Researcher: What surface does this 66-residue minibinder cover on its target, a heme-degrading domain-containing protein from Paenibacillus?

The target is: MKDDQMLLDSLLQEEEDLQFSQFTHNTAVLIGMKIVEKALKDNSPMVISIQKNGQQLFYSKLDGATMDNDLWIKRKNKVVEHFNHSSYYMNVLFKTTQTTIESYFLDRKDFGVEPGAFPIIVKDVGIIGTITVSGVPGEGEDHKIITAVLKEMLQ

The starting binder is: MVDEMTRAEREAAIARLYERLSRMSVEEMSDEQFKLWLLAKFILRNPKLLPEFLREVLERDEEEAR

This is the structural model for those sequences.
Amino acid sequence: MKDDQMLLDSLLQEEEDLQFSQFTHNTAVLIGMKIVEKALKDNSPMVISIQKNGQQLFYSKLDGATMDNDLWIKRKNKVVEHFNHSSYYMNVLFKTTQTTIESYFLDRKDFGVEPGAFPIIVKDVGIIGTITVSGVPGEGEDHKIITAVLKEMLQ
Amino acid sequence: MVDEMTRAEREAAIARLYERLSRMSVEEMSDEQFKLWLLAKFILRNPKLLPEFLREVLERDEEEAR
Repeated sequence: MKDDQMLLDSLLQEEEDLQFSQFTHNTAVLIGMKIVEKALKDNSPMVISIQKNGQQLFYSKLDGATMDNDLWIKRKNKVVEHFNHSSYYMNVLFKTTQTTIESYFLDRKDFGVEPGAFPIIVKDVGIIGTITVSGVPGEGEDHKIITAVLKEMLQ
Repeated sequence: MVDEMTRAEREAAIARLYERLSRMSVEEMSDEQFKLWLLAKFILRNPKLLPEFLREVLERDEEEAR
């Protein structure tokens, strides 16, 4: 109970801390390039997608990425768009509370509640898009590569 | 409509449930109270996302509080 509460609080704190004063198309490209650079240094497979207001601003696939990773990008995006939180936060919340995507009358074929999608949050505006990664090896690593770059850029 | 509680009444009930549970430490909570506390906290940030099973829990909680 306490470990799950602490993790949930930490994930919410990331969303409060990692907000933008403004977010342009070039901001998305710069974030995407930094995430790709980290994954290349680690020789990691990865797909990355950055979308703003329904527009695809960045999309890249590294060696080892599969077509399943492309499908996971879409399914993770829908979690952020619907629930207004990172897919990592929602994953932990669902596991901790023993709730499912079906509890919300949604189809899990369309909603993949797994770490790796993070909301683009603009102060005084709200959520305007998503940064989403799939294919990085390890539990929660799809999420962590995103937040590591955002911390470098915003803190 | 089919429910006795309106959306506004449900939102207020969620807030009351959250406030009551928040007076407990996590160690004092049962597993069910802890899950409800986390769900109430989440829904207060997004009231439109109320899962169906929680509606019934809120109705019982409000009845017991009277």

Modeller: It covers the target's N-terminal stretch, including Met1, Gln5 and Leu8, and a largely hydrophobic patch around Phe83, Met90, Leu93, Tyr104 and Phe105. All structures and binding changes here are computational predictions, not observations. Each step modifies the template, the best design so far, and only improvements carry forward.

Researcher: Does the binder substitution Leu50→Asn favour or disfavour binding?

Modeller: It strongly favours predicted binding and enters the template. Leucine in this loop has no steady contact, whereas asparagine rests against target Phe105. Binder Phe42 and Leu49 gain target Tyr104, while binder Pro51 leaves it and Lys41 loses its salt bridge to target Asp9. The polar residue may help reseat the loop.

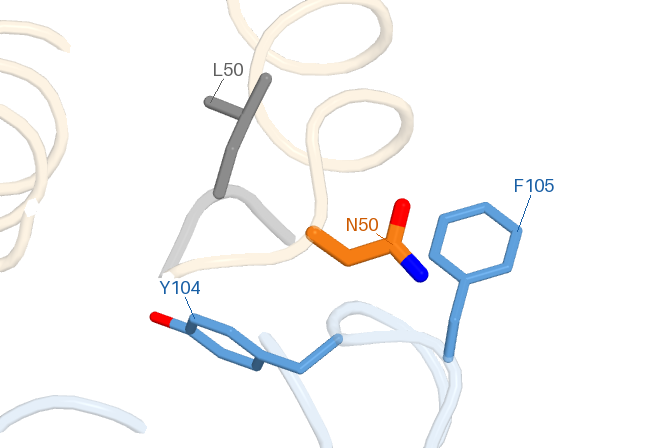
Leu50→Asn near target Tyr104 and Phe105, with the old binder overlaid on the new pose, old side chain gray, new orange and target blue. These views use one predicted model apiece and draw its polar contacts as dashes; some don't hold up in repeat predictions, and the text doesn't count them.

Researcher: Is Trp37→Ser/Asn50→Ile likely to hurt or help?

Modeller: It is predicted to hurt greatly. Serine in helix 2 loses tryptophan's contact with target Gln5, and isoleucine only grazes target Tyr104 and Phe105. Binder Phe42 and Leu49 also leave that tyrosine. Either substitution could be responsible.

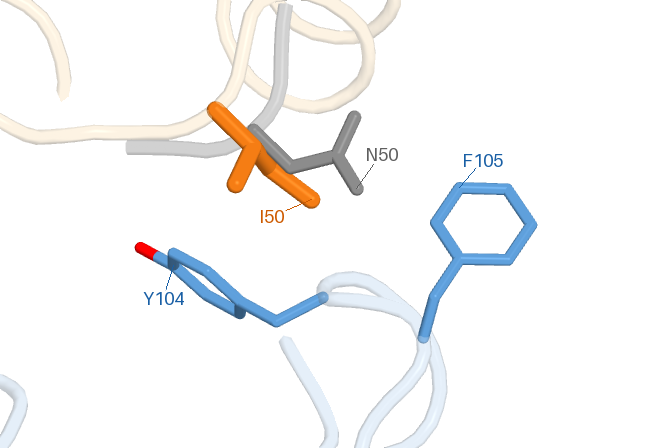
Asn50→Ile near target Tyr104 and Phe105.

Researcher: How does Phe42→Glu/Phe53→Met affect the thermodynamic favourability of binding?

Modeller: Computed favourability drops sharply, leaving no reliable binding arrangement. In the template, Phe42 in helix 2 meets target Phe83, Tyr89, Met90, Leu93 and Tyr104, while Phe53 in helix 3 meets target Ser103 and Tyr104. Burying a charge in that patch is probably costly, though methionine may contribute.

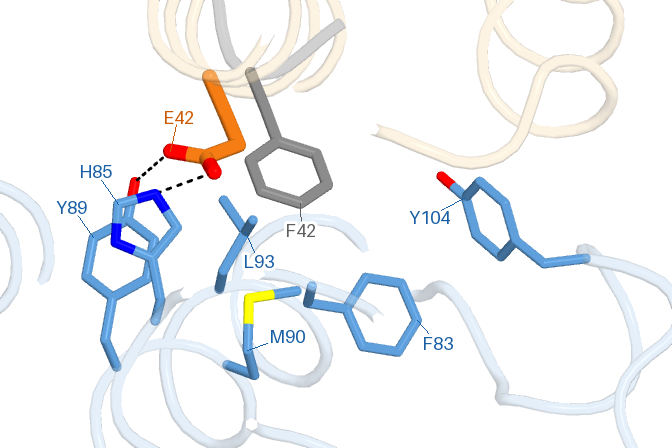
Phe42→Glu among target Phe83, Tyr89, Met90, Leu93 and Tyr104.

Researcher: Is binding lost or gained with Asn46→Thr/Glu52→Asp/Glu64→Ala?

Modeller: Predicted binding is gained, and all three join the template. Loop residue 46 still brushes target Phe83. In helix 3, the shorter Asp52 keeps target Phe105, and position 64 has no steady contact either way. These similar contacts leave the gain unexplained.

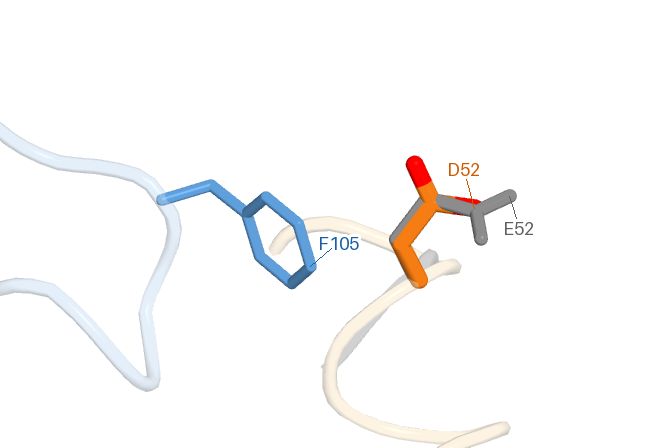
Glu52→Asp beside target Phe105.

Researcher: Describe the change in predicted affinity with Trp37→Met/Arg60→Lys.

Modeller: Predicted affinity falls. Methionine scarcely reaches target Gln5, and lysine in helix 3 loses arginine's hydrogen bond to the backbone of target Thr97. Ring size or arginine's reach may matter, but this step cannot separate them.

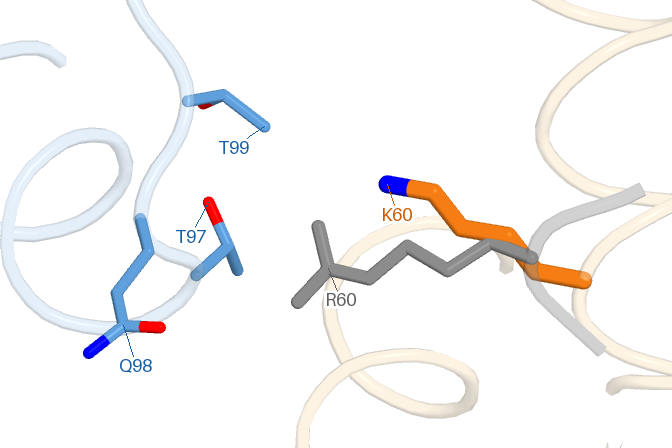
Arg60→Lys near target Thr97, Gln98 and Thr99.

Researcher: Does Thr46→Leu/Arg55→Ile favour or disfavour binding?

Modeller: It strongly disfavours modelled binding, and the binder's placement becomes uncertain. Beforehand, Thr46 only skims target Phe83, and Arg55 in helix 3 skims target Phe105. Both become hydrophobic, but such light contacts don't explain the decline.

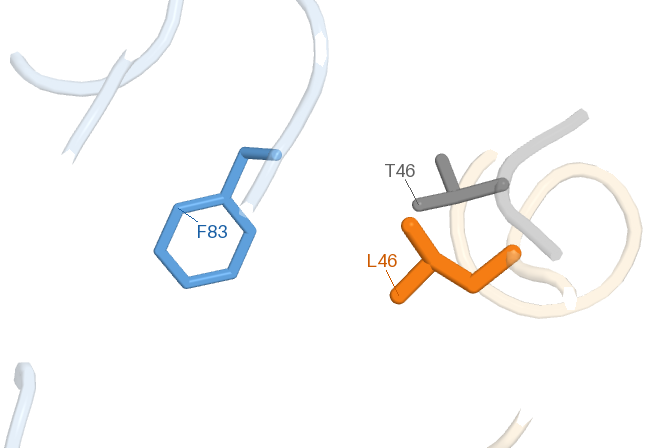
Thr46→Leu beside target Phe83.

Researcher: Would Ser30→Ala/Asp31→Asn/Arg45→Ile hurt or help the interaction?

Modeller: It is expected to hurt badly, with no dependable complex emerging. The template's loop residue Ser30 has no steady contact, while Asp31 and Arg45 in helix 2 graze target Met1 and Leu12 respectively. Removing charges or disturbing the helix's start might matter.

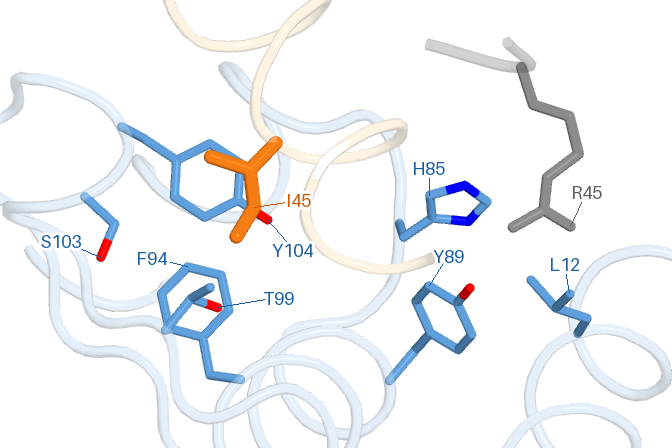
Arg45→Ile overlaid on the earlier pose, with target residues including Leu12, His85 and Tyr89.

Researcher: What happens to binding favourability with Phe34→Met/Lys41→His?

Modeller: It goes down steeply in the prediction. In helix 2, Met34 keeps target Met1 but loses Gln5, and binder residue 41 trades a faint contact with target Asp9 for one with Leu12. A flexible chain may cover less than the ring, though histidine's share is unknown.

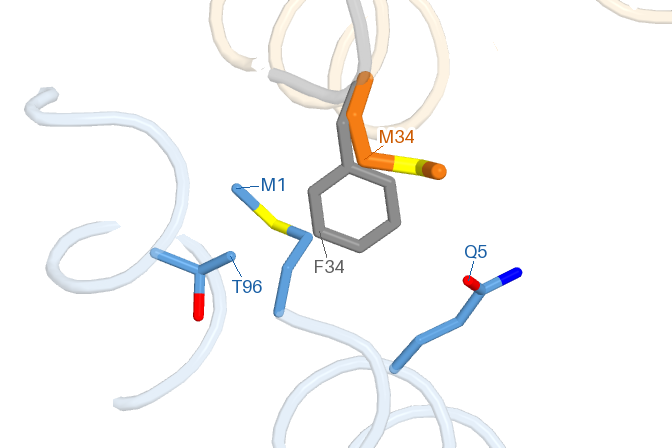
Phe34→Met near target Met1, Gln5 and Thr96.

Researcher: Is binding lost or gained with Phe34→Val/Phe53→Leu?

Modeller: Predicted binding declines greatly. Valine loses target Gln5, and leucine keeps target Tyr104 but loses Ser103 and Phe105. Binder Thr46 gains a hydrogen bond to target His85, apparently too little to offset the reduced packing of two smaller side chains.

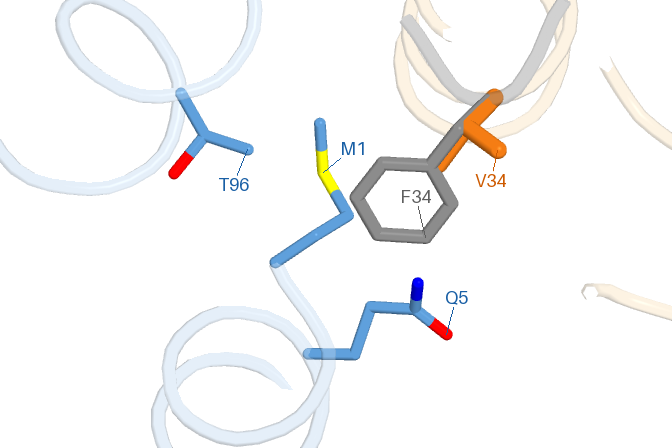
Phe34→Val near target Met1, Gln5 and Thr96.

Researcher: How does predicted affinity change with Asp31→Asn/Lys35→Leu?

Modeller: Predicted affinity falls sharply, and the binder cannot be placed reliably. The template's Lys35, in helix 2, lies against target Thr97 and hydrogen-bonds to Gln98, a bond leucine's side chain cannot make. Binder Asp31 only grazes target Met1, but its replacement could also contribute.

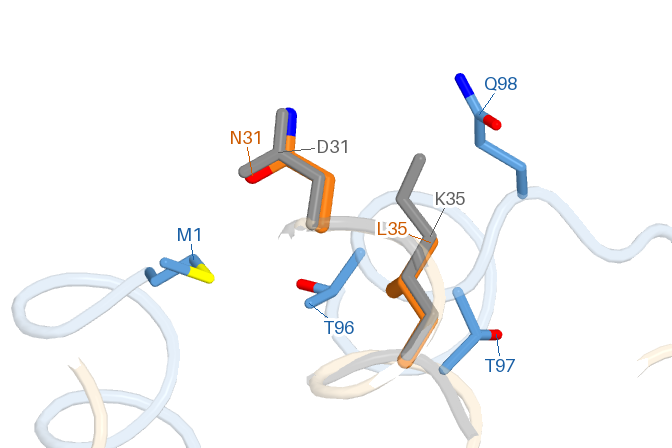
Asp31→Asn/Lys35→Leu overlaid on the earlier pose, near target Met1, Thr96, Thr97 and Gln98.

Researcher: Does Leu49→Arg favour or disfavour binding?

Modeller: It disfavours predicted binding. The loop leucine sits against target Phe83 and Tyr104, whereas arginine finds no steady partner. Binder Asn50 exchanges target Phe105 for a hydrogen bond to that tyrosine's backbone. These rings seem to prefer a nonpolar neighbour at 49.

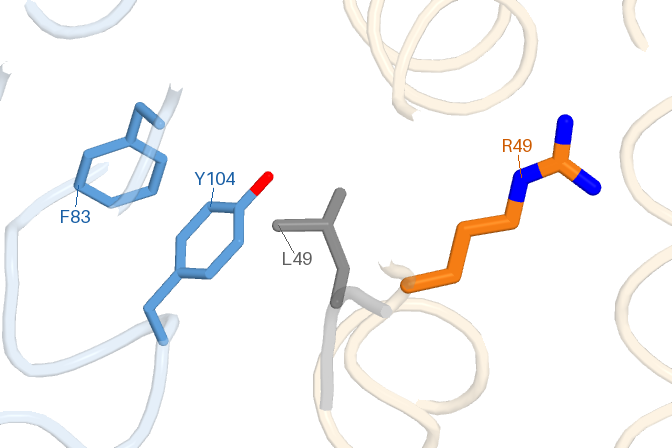
Leu49→Arg near target Phe83 and Tyr104.

Researcher: Is Asp31→Glu/Arg45→Lys likely to hurt or help?

Modeller: It is predicted to help, and both enter the template. Glu31 brushes target Met1 as aspartate does, while Lys45 gives up arginine's faint contact with target Leu12. Both charges are preserved, and the contacts don't account for the improvement.

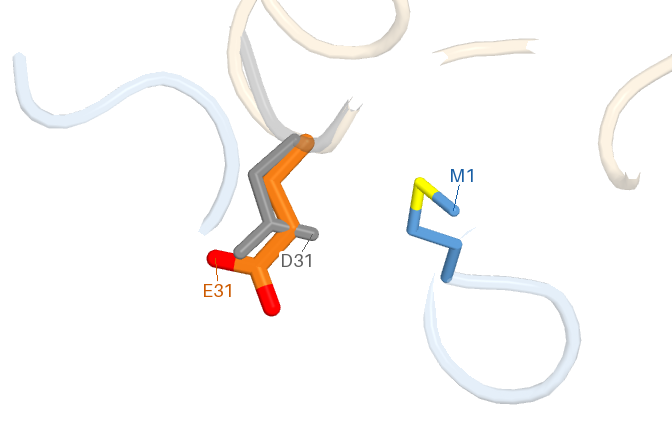
Asp31→Glu beside target Met1.

Researcher: On this template, how does Leu49→Arg affect binding favourability?

Modeller: Computed favourability goes down, this time by a large margin. Arginine again loses target Phe83 and Tyr104, and binder Asn50 and Phe53 both leave target Phe105. Asn50's new hydrogen bond to the target Tyr104 backbone apparently cannot replace that packing.

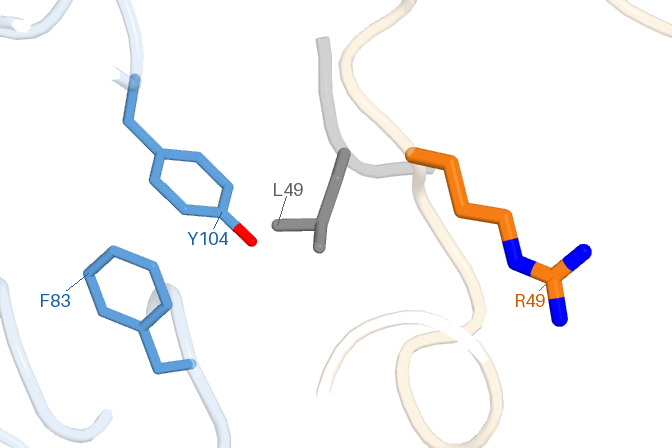
Leu49→Arg beside target Phe83 and Tyr104.

Researcher: Is binding lost or gained with Leu38→Met?

Modeller: Modelled binding declines. Leucine in helix 2 spans target Leu8, Thr96 and Thr97, while methionine misses Thr97. Both are hydrophobic, so leucine's branched shape probably fits better.

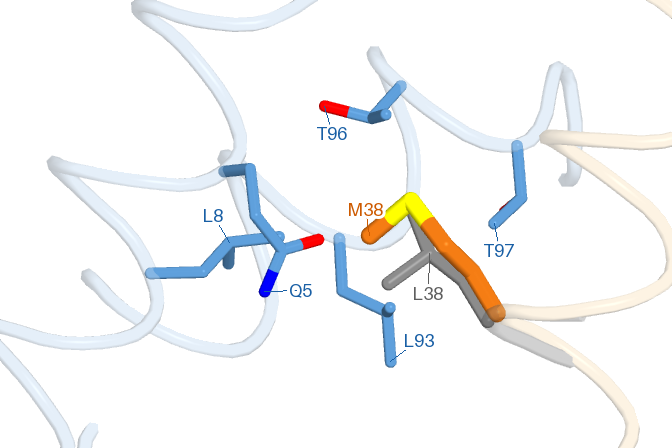
Leu38→Met among target Gln5, Leu8, Leu93, Thr96 and Thr97.

Researcher: Describe the change in predicted affinity with Lys35→His/Phe42→Trp.

Modeller: Predicted affinity falls steeply, with no trustworthy bound structure. Histidine may not reach target Gln98 as lysine does, and tryptophan may crowd phenylalanine's site among target Phe83, Met90, Leu93 and Tyr104. Neither effect is isolated.

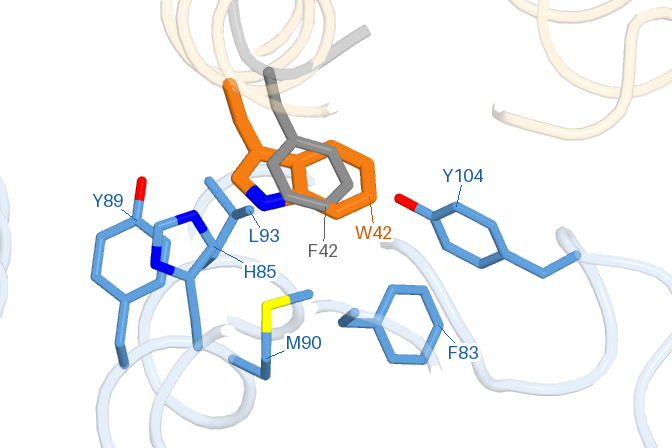
Phe42→Trp among target Phe83, Met90, Leu93 and Tyr104.

Researcher: Does Lys45→Arg/Asn50→Ala/Asp52→Glu favour or disfavour binding?

Modeller: It disfavours computed binding. Binder positions 50 and 52 still touch target Phe105, and 45 still lacks a steady partner. Alanine removes a polar amide from the loop, but the contacts identify no cause.

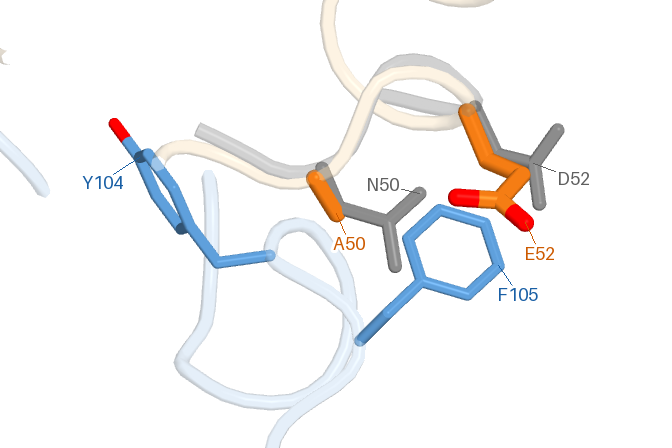
Asn50→Ala/Asp52→Glu near target Tyr104 and Phe105.

Researcher: Would Asp52→Ile hurt or help the interaction?

Modeller: It is expected to hurt. Isoleucine keeps target Phe105, but binder Phe42 and Leu49 lose target Tyr104, and binder Leu39 loses target Thr99. Although binder Lys41 regains its salt bridge to target Asp9, the branched hydrophobe may shift the interface unfavourably.

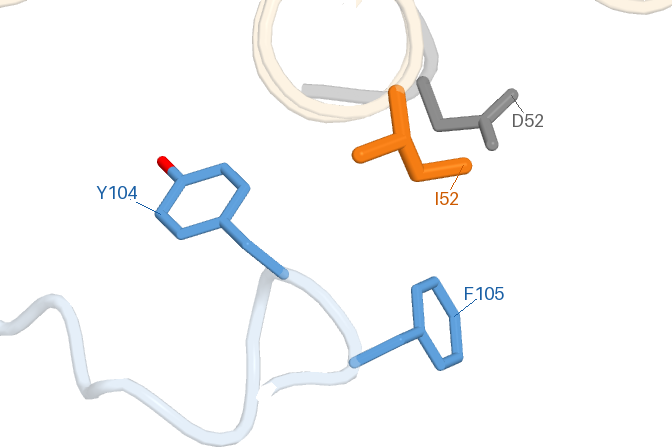
Asp52→Ile near target Tyr104 and Phe105, with the old binder overlaid on the new pose.

Researcher: Which design is best overall?

Modeller: The one carrying Asp31→Glu/Arg45→Lys/Asn46→Thr/Leu50→Asn/Glu52→Asp/Glu64→Ala. Its predicted binding is far better than the starting binder's, and its interface is confidently modelled.

Its sequence is: MVDEMTRAEREAAIARLYERLSRMSVEEMSEEQFKLWLLAKFILKTPKLNPDFLREVLERDEEAAR

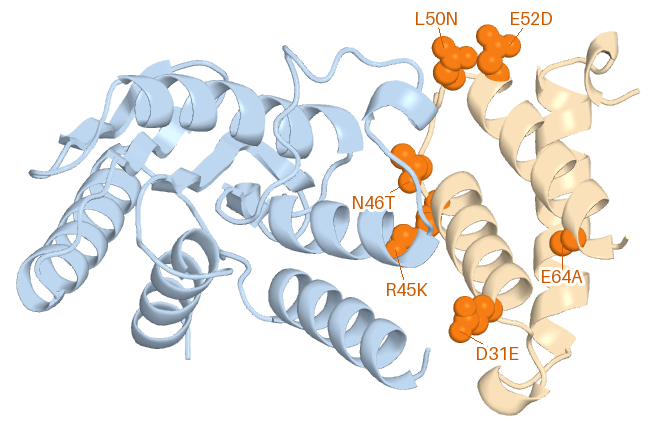
The final complex, target pale blue and binder pale orange, with side chains that differ from the start as orange spheres.

Researcher: What does this target want from a binder?

Modeller: The predictions favour a closely fitted hydrophobic core: Phe42 among target Phe83, Met90, Leu93 and Tyr104, Leu38 against target Leu8, Thr96 and Thr97, and Leu49 against target Phe83 and Tyr104. Aromatic rings seem to suit the flanks, with Phe34 over target Met1 and Gln5, and Phe53 over target Ser103 to Phe105.

Beside target Phe105, they favour short polar side chains, Asn50 and Asp52, over the hydrophobic ones tried. The binder also retains Glu27's salt bridge to target Lys2, and hydrogen bonds from Lys35 to target Gln98 and from Arg60 to the target Thr97 backbone.

Single substitutions argue against arginine at binder position 49, methionine at 38, leucine at 50 and isoleucine at 52. Less certainly, because those changes come in combinations, the predictions discourage replacing the interface phenylalanines or Lys35, and removing the charges at 31 and 45.